Editing a nanobody against an archaeal Mrr domain protein

A phenylalanine in a loop, beside an isoleucine and close to an arginine, marked the binding site on the target, an archaeal type IV restriction endonuclease Mrr domain-containing protein. Most of the remaining site was helical, mixing nonpolar side chains with charged and polar ones. Every structure and change in binding described here was predicted by computation, and none was measured.

Target sequence: MPFARDVQADFEKRVVSYLERRGYRIFDDRAILKDIFGRSFKAKLVIDSNGAKYILVIKNWKRPVGVNVLARYDIILQRLLHSSHLKPNIRGIIIAAPSFSYSAIAYSERVKNYGIIMMLIDSRQIG

Starting nanobody: DVQLVESGGGLVQPGGSLRLSCAASESISGIPVLAWYRQGPGEQRELVAVITAVGQTDYADSVKGRFTISRDNAKNMVYLLMSNLRPEDTAVYYCNRLRGGPWGQGTQVTVSS

Predicted structure:
């Protein structure tokens, strides 16, 4: 049986493989971005075949990922999209996890009505 | 598009408090992030506070601990409670969605020593 760290690394590889099959590739594994108030944080970026970039967040948690996680990243993404000098380089966020709560899924669907690209990818899609 | 109307500004002494209100023309329950901005004389508009649809908040460092943003989805209201006001808080305050939309007229806050 693999240790917990080995299981997490295996999940991350599956997520990356899934994204590669969908035309994404890793653009920058250690990007330095700024949050809504200019504080720095590290992020993974992927790029699609059209040159659009996305923040990639991988949460290999036993419990479903909840709405509070999505809301935190929503604030970060809104800062990036609000800043004109960052357009059009970052279009949205991809959050990959084994599962999401119903409230998280509803949240992600609701934010689409306001032009926020927040894609949730769970274990059913990854395989 | 949602219309947002600011009110509650005024003249206060340093150390004073004010509560700003923002009335929305439509339901705000689905708006992912609402915000307060301010623009001082000769300054660019700056972000002051944000609140998500689920009640998570964040603030500019200059106002953290003194300002509190809140939202009341049932009343379609956003609020900014400002405490321990300083002369540098003097500005026109605006409410908007974080992605932007039409700006309202704002509400003037003047902190005069």

Residues are numbered sequentially along each chain, without an antibody numbering scheme. In the starting model, the nanobody's Leu47, Asp58 and Ala60 gathered around that phenylalanine, target Phe37, while its Asp58 and Asp61 formed salt bridges with target Arg39. Of the three binding loops, CDR1 lay against target Tyr114, CDR2 covered target Ala71 and Ile75, and CDR3 reached target Gln78 and His82. Each step edited the best design so far, called the parent sequence.

1. V33K/D58I/R99N changed all three loops. Binder Val33 had grazed target Asp74, Ile75 and Gln78, Asp58 had met target Phe37 and Arg39, and Arg99 had touched target Leu81 and the Tyr114 backbone. The variant ranked far worse and was dropped. No reliable pose emerged, so the loss of Asp58's salt bridge was only a possible cause.

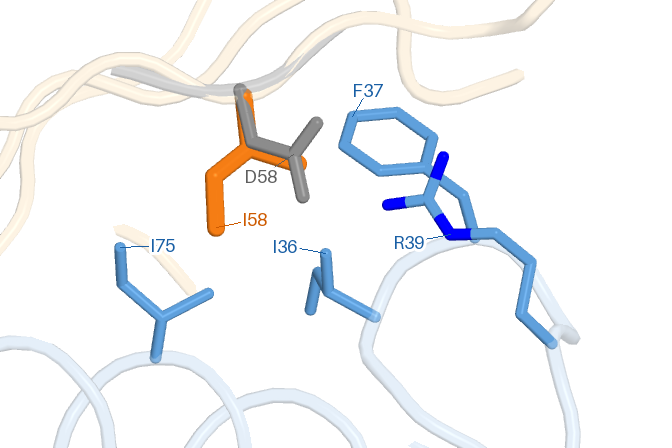
D58I laid onto the parent's pose, with the old side chain gray, the new one orange, and target Ile36, Phe37, Arg39 and Ile75 blue. These views use one predicted model apiece and draw its polar contacts as dashes; the text counts only contacts that most of the models share.

2. P32I/V50A replaced binder Pro32, which rested on target Val111 and Tyr114, and Val50, which brushed target Ile36, Phe37 and Ile75. The modelled interaction got weaker, and the parent sequence stayed. The variant could not be placed with confidence. Removing proline may have loosened CDR1, or alanine may have left a gap.

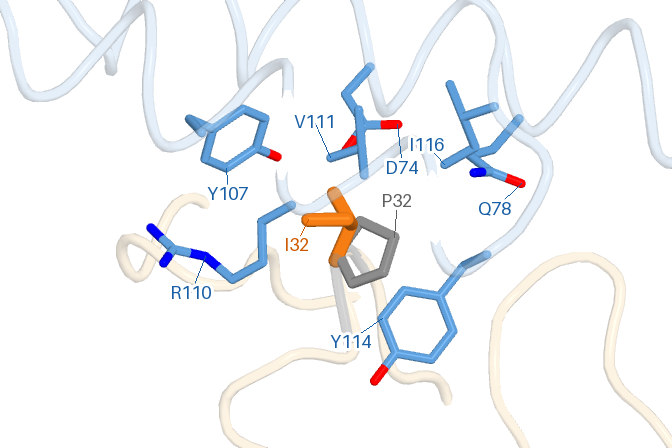
P32I laid onto the parent's pose, near target Tyr107, Val111 and Tyr114.

3. I31P/L34M altered binder Ile31, which lay against target Tyr114, and Leu34, which had no lasting target contact. This design ranked better and became the parent sequence. Pro31 still met Tyr114, and Met34 stayed out of the interface. Elsewhere, binder Gln56 gained target Ala71 and binder Leu98 gained target Ile75, while other contacts lapsed. Proline restricts the backbone and may have steadied CDR1, but neither edit was tested alone.

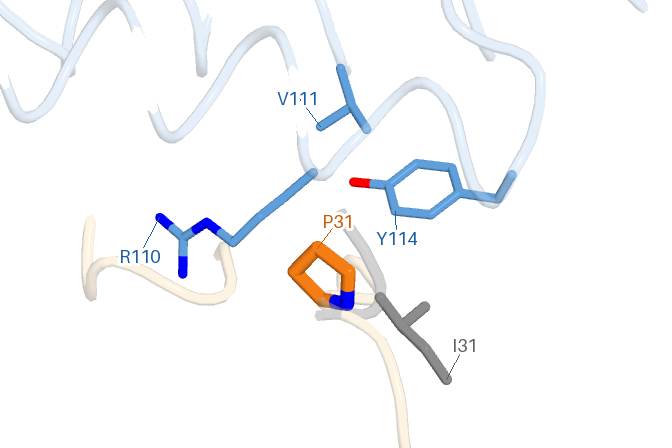
I31P beside target Arg110, Val111 and Tyr114.

4. P31A/T52R/L98V changed binder Pro31 on target Tyr114, Thr52 on target Ala71 and Ile75, and Leu98, also on Ile75. It ranked worse and was set aside. The nanobody shifted: Arg52 hydrogen-bonded to the target's Gln78 backbone, Val98 met target His82, and Ala31 had no steady partner. Binder Val54 left target Val67 and Tyr107 for Tyr114. Accommodating a long arginine in threonine's place may have encouraged the move.

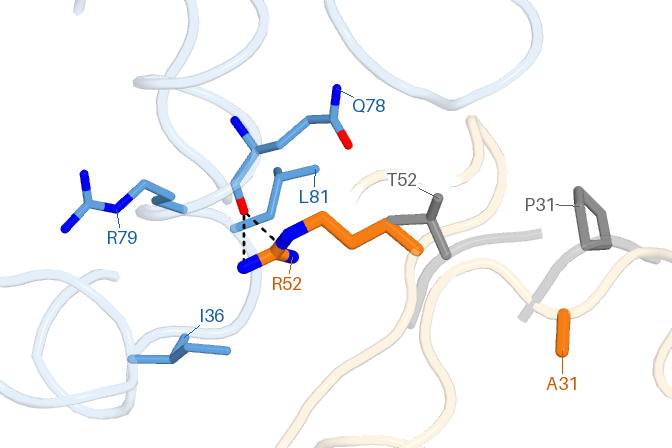
T52R and P31A with target Ile36, Gln78, Arg79 and Leu81, the old binder laid onto the new pose.

5. T52F/R99W put aromatic rings in place of binder Thr52, on target Ala71 and Ile75, and Arg99, which now lay along target Gln78 and His82 and hydrogen-bonded to the Tyr114 backbone. The modelled interaction weakened, so neither edit was kept. Phe52 touched only Ile75, and Trp99 preserved the packing without the hydrogen bond. Either ring may have been too bulky for its position.

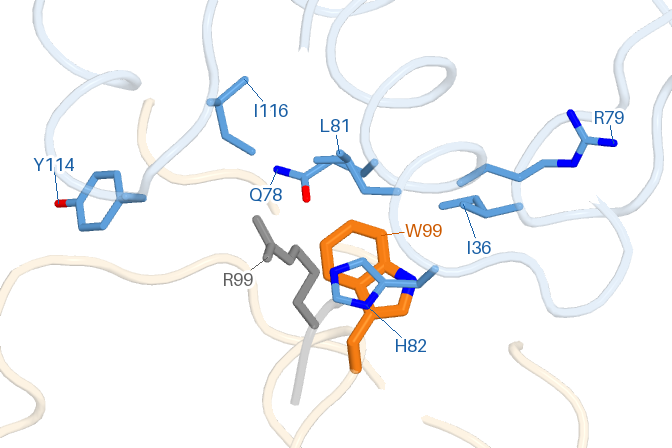
R99W among target Gln78, Arg79, His82 and Tyr114.

6. V33K/D58I/R99E replaced binder Val33, now against target Ile75 and Gln78, Asp58, paired with target Arg39, and Arg99, on target Gln78 and His82. The result ranked far worse and was discarded. As in step 1, it had no dependable pose. That cast suspicion on the shared edits, which put a charge into a packing position and removed a salt bridge, although both variants also lost Arg99.

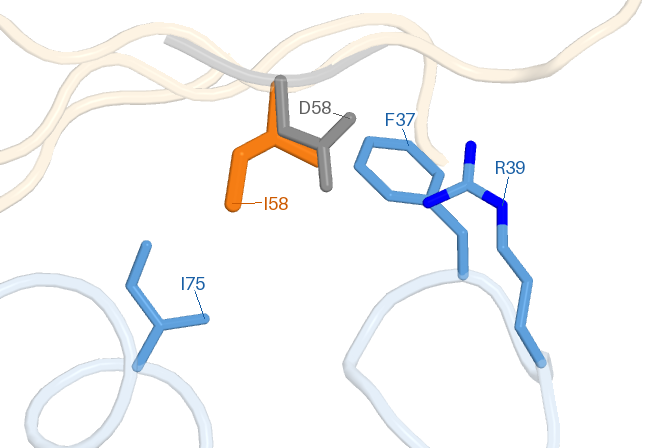
D58I laid onto the parent's pose, beside target Phe37, Arg39 and Ile75.

7. V33N/T52M/V54Y exchanged three compact binder residues: Val33 on target Ile75 and Gln78, Thr52 on target Ala71 and Ile75, and Val54 on target Val67 and Tyr107. It ranked worse, leaving the parent sequence unchanged. Asn33 only skimmed the target, Met52 traded Ala71 for target Asp74, and Tyr54 kept valine's partners. Binder positions 33 and 98 both lost Ile75, suggesting poorer coverage of that nonpolar side chain.

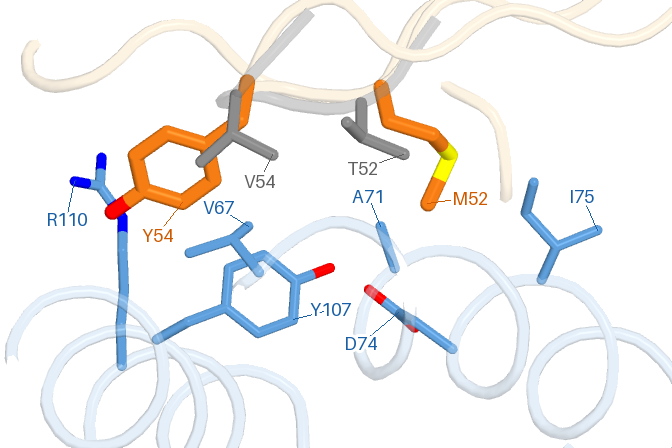
V54Y and T52M with target Val67, Ala71, Asp74, Ile75 and Tyr107.

8. P31D/T52F changed binder Pro31, against target Tyr114, and Thr52, against target Ala71 and Ile75. The modelled interaction became weaker, and the pair was dropped. Asp31 held no stable contact, whereas Phe52 spread across target Asn68, Ala71, Arg72 and Ile75. Touching more residues need not mean fitting better: the ring may have crowded the helix, or aspartate may have suited CDR1 poorly.

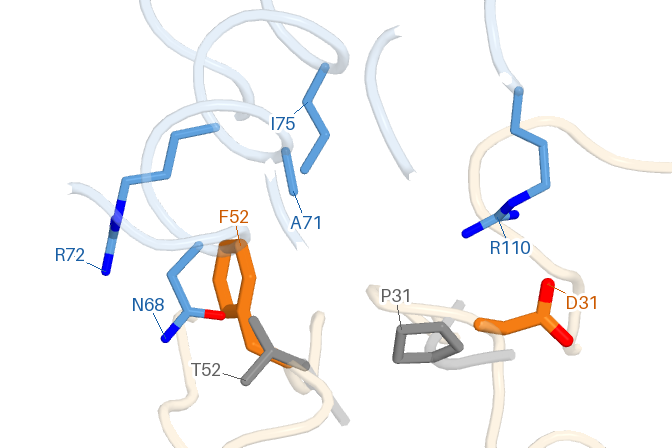
T52F and P31D with target Asn68, Ala71, Arg72, Ile75 and Arg110, the old binder laid onto the new pose.

9. V54Y/L98F enlarged binder Val54, on target Val67 and Tyr107, and Leu98, on target Ile75. The variant ranked worse and was not retained. Tyr54 again found no additional partner, Phe98 met target Gln78 instead of Ile75, and binder Val50 lost target Phe37. The smaller aliphatic side chains probably fitted these surfaces more easily.

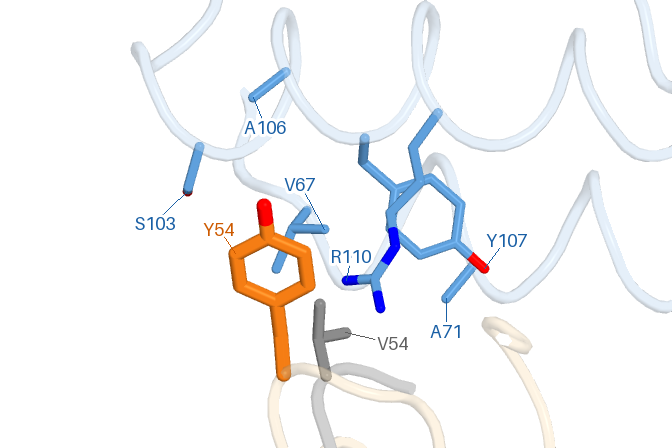
V54Y near target Val67, Ala71, Tyr107 and Arg110.

10. T52R/D58E lengthened binder Thr52, on target Ala71 and Ile75, and Asp58, which touched target Phe37 and paired with Arg39. The modelled interaction got much weaker, and the parent sequence stood. Arg52 kept threonine's partners and added a salt bridge to target Asp74. Glu58 retained Phe37 but lost Arg39 despite its unchanged charge, suggesting that this bridge depended on side-chain length too.

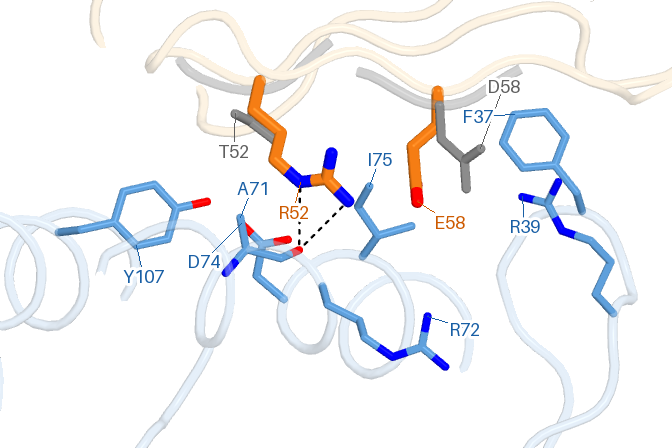
T52R and D58E with target Phe37, Arg39, Ala71, Asp74 and Ile75.

11. Q56E/R99F replaced binder Gln56, on target Asn68 and Ala71, and Arg99, on target Gln78, His82 and the Tyr114 backbone. The design ranked far better, and both edits were carried forward. Glu56 kept Ala71 and formed a salt bridge with target Arg72, while Phe99 lay against target Gln78, Arg79 and His82. Adding an acid and removing a positive charge plausibly suited this arginine-bearing helix, and phenylalanine reached Arg79 where tryptophan had not. Their separate contributions remained unknown.

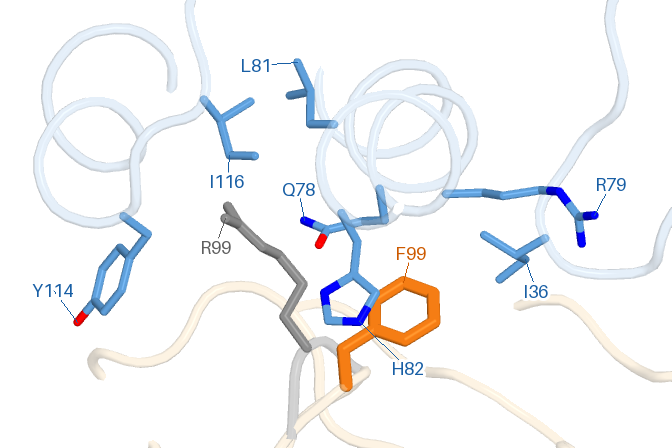
R99F among target Ile36, Gln78, Arg79 and His82.

12. V33H/Y59M changed binder Val33, against target Gln78, and Tyr59, whose backbone hydrogen-bonded to target Arg39. It ranked worse than the new parent sequence and was dropped. His33 hydrogen-bonded to target Asp74, and Met59 preserved the backbone bond. These contacts did not readily explain the decline.

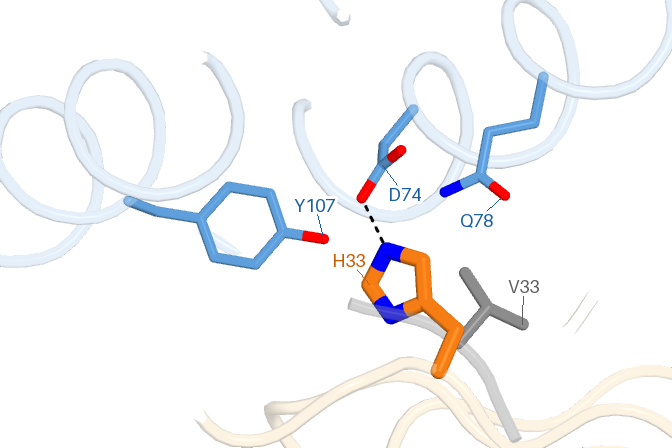
V33H beside target Asp74, Gln78 and Tyr107.

13. D58Q/F99G replaced binder Asp58, paired with target Arg39 but near the like-charged target Asp35, and Phe99, on target Gln78, Arg79 and His82. The modelled interaction weakened greatly, and neither edit survived. Gln58 touched target Phe37 and Ile75 without a salt bridge, and Gly99 scarcely reached His82. Losing the bridge and the ring apparently outweighed any relief from charge repulsion.

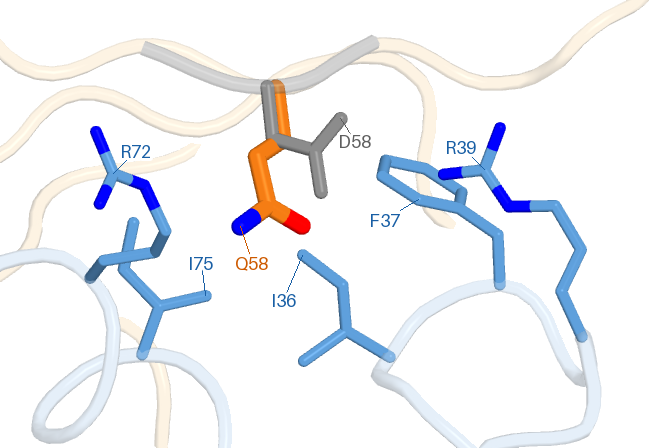
D58Q with target Phe37, Arg39, Arg72 and Ile75.

14. V33P/E56Q/F99R changed binder Val33, on target Gln78, and reversed step 11, replacing Glu56, paired with target Arg72, and Phe99, on target Gln78, Arg79 and His82. This ranked far worse and was rejected. Pro33 still met Gln78, but Gln56 lacked the salt bridge, and Arg99 missed Arg79 while hydrogen-bonding to Gln78, His82 and the target's Tyr114 backbone. Those bonds seemed a poor exchange, though proline may also have cost something.

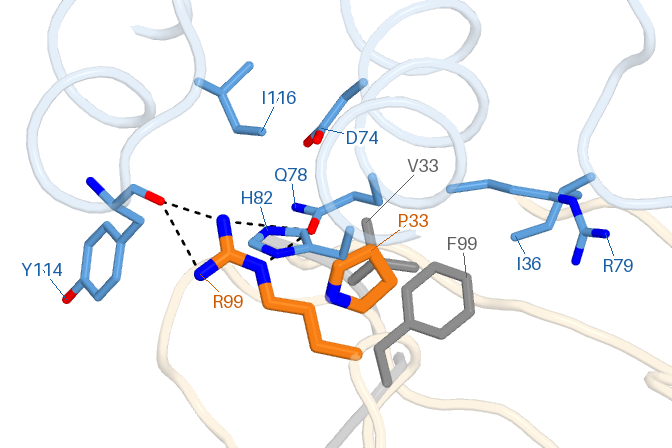
F99R and V33P with target Asp74, Gln78, Arg79, His82 and Tyr114.

15. G30R/T57F/D58S altered binder Gly30 and Thr57, whose backbones hydrogen-bonded to target Tyr114 and Arg72 respectively, and Asp58, the partner of target Arg39. The modelled interaction was weaker, so the parent sequence remained. Both backbone bonds disappeared, while Ser58 kept target Phe37 and reached Arg39 with a hydrogen bond in place of the salt bridge. Any of these losses could have contributed.

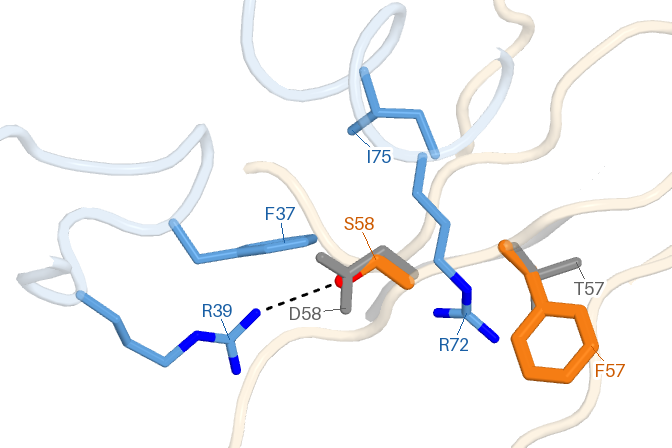
D58S and T57F near target Phe37, Arg39, Arg72 and Ile75.

16. P32M/L98S/F99D changed binder Pro32 on target Tyr114, Leu98 on target Gln78, and Phe99 on target Gln78, Arg79 and His82. The variant ranked far worse and was discarded. Met32 had no persistent contact, Ser98 only brushed the target, and Asp99 kept just His82. Small polar residues probably could not replace CDR3's nonpolar packing, even with an acid placed near target Arg79.

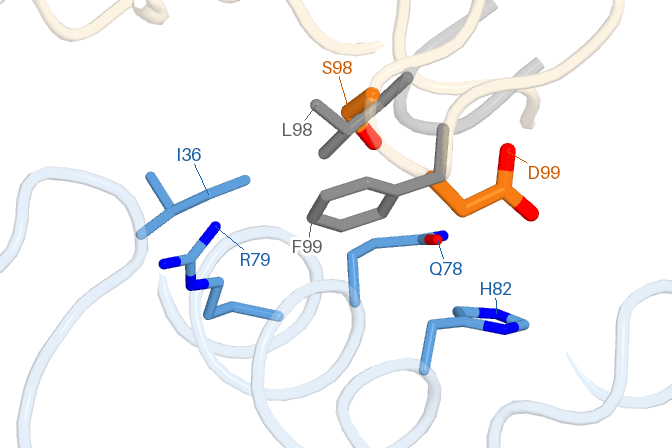
F99D and L98S with target Ile36, Gln78, Arg79 and His82.

17. T52D/F99G replaced binder Thr52, on target Ala71 and Ile75, and Phe99, on target Gln78, Arg79 and His82. A much weaker modelled interaction left the parent sequence in place. The pose was too uncertain to read contacts from. A charge facing a nonpolar patch and the removal of the ring were both plausible causes.

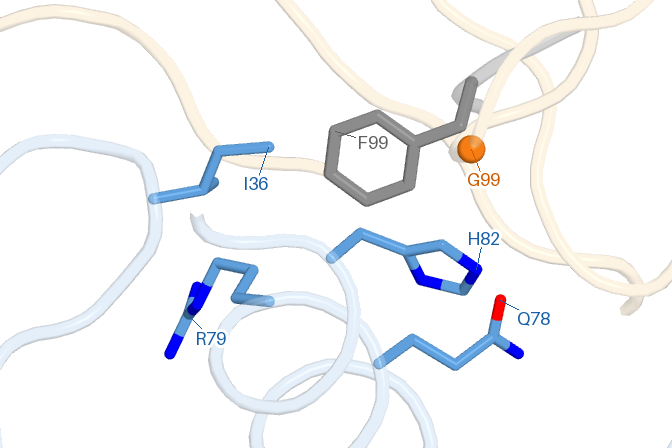
F99G beside target Ile36, Gln78, Arg79 and His82.

18. P32G/T52N/E56Q changed binder Pro32 on target Tyr114, Thr52 on target Ala71 and Ile75, and Glu56, paired with target Arg72. It ranked worse and was not kept. Gly32 lost Tyr114, Asn52 touched Ile75 and hydrogen-bonded to the Ala71 backbone, and Gln56 bonded to the target backbone at Asn68 and Arg72. Binder Val54 also lost target Tyr107. The new hydrogen bonds apparently did not repay the lost packing and charge pairing.

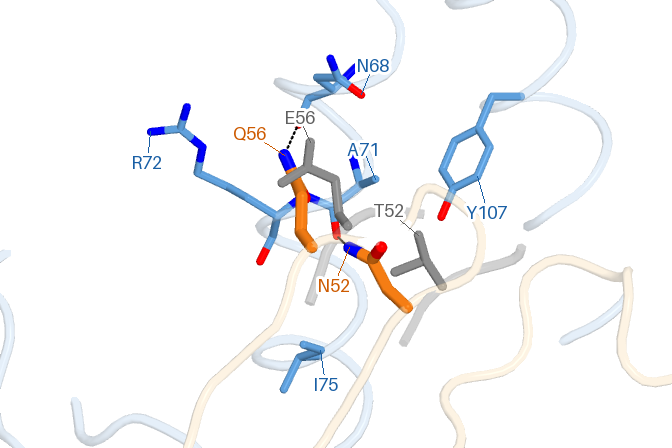
E56Q and T52N with target Asn68, Ala71, Arg72 and Ile75.

19. P31A/P32Y/Y59W replaced binder Pro31, by now only grazing target Tyr114, Pro32, resting on that ring, and Tyr59, whose backbone bonded to target Arg39. The modelled interaction got stronger, and all three edits were kept. Ala31 lightly touched target Arg110 and Tyr114, Tyr32 lay against Tyr114, and Trp59 preserved the backbone bond. Contact between the two tyrosines may have helped, but the partners changed too little to settle the cause.

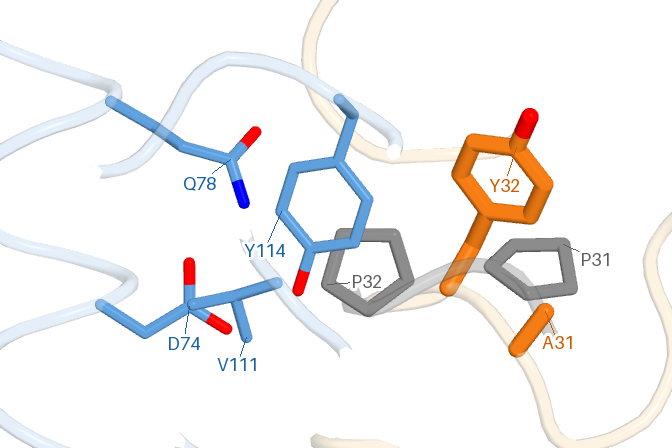
P31A and P32Y near target Asp74, Gln78, Val111 and Tyr114.

The best design came from step 19 and differed from the start by I31A/P32Y/L34M/Q56E/Y59W/R99F. It ranked far better than the starting nanobody, and its interface was predicted with confidence.

Final sequence: DVQLVESGGGLVQPGGSLRLSCAASESISGAYVMAWYRQGPGEQRELVAVITAVGETDWADSVKGRFTISRDNAKNMVYLLMSNLRPEDTAVYYCNRLFGGPWGQGTQVTVSS

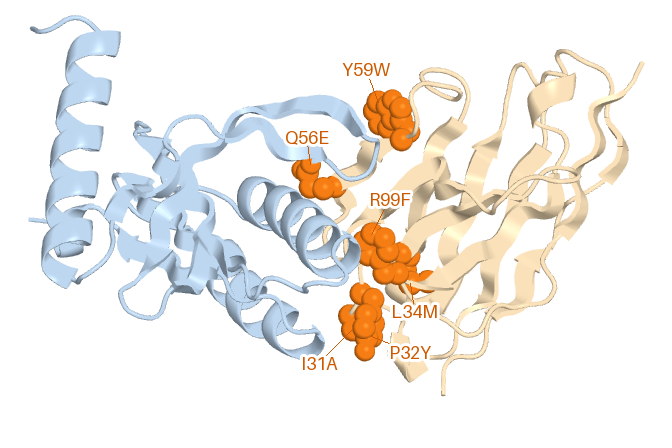
The final complex, with the target pale blue, the binder pale orange and the side chains that differ from the start as orange spheres.

Around target Ile36, Phe37 and Arg39, the predictions favored nonpolar cover with acids alongside. Binder Leu47, Val50 and Ala60 surrounded Phe37, while Asp58 and Asp61 paired with Arg39. Every variant that replaced Asp58 ranked lower, even with glutamate, although edits always came in groups and preferences at single positions remain inferences.

Against target Val67, Ala71, Ile75 and Tyr107, the models favored the binder's compact, branched Val33, Thr52 and Val54. They also favored designs with glutamate at binder position 56, near target Arg72. Its salt bridge appeared in step 11 but not in the final model, where it rested on target Asn68 and Ala71, so that pairing was less certain.

Elsewhere the predictions favored nonpolar and aromatic packing: binder Leu98 and Phe99 over target Ile36, Gln78, Arg79 and His82, and a ring at binder position 32 against target Tyr114, with alanine or proline before it. They argued against bulky or charged replacements at binder positions 33 and 52, larger rings at 54 and 98, glycine or polar residues at 99, and any edit that gave up the aspartate facing target Arg39.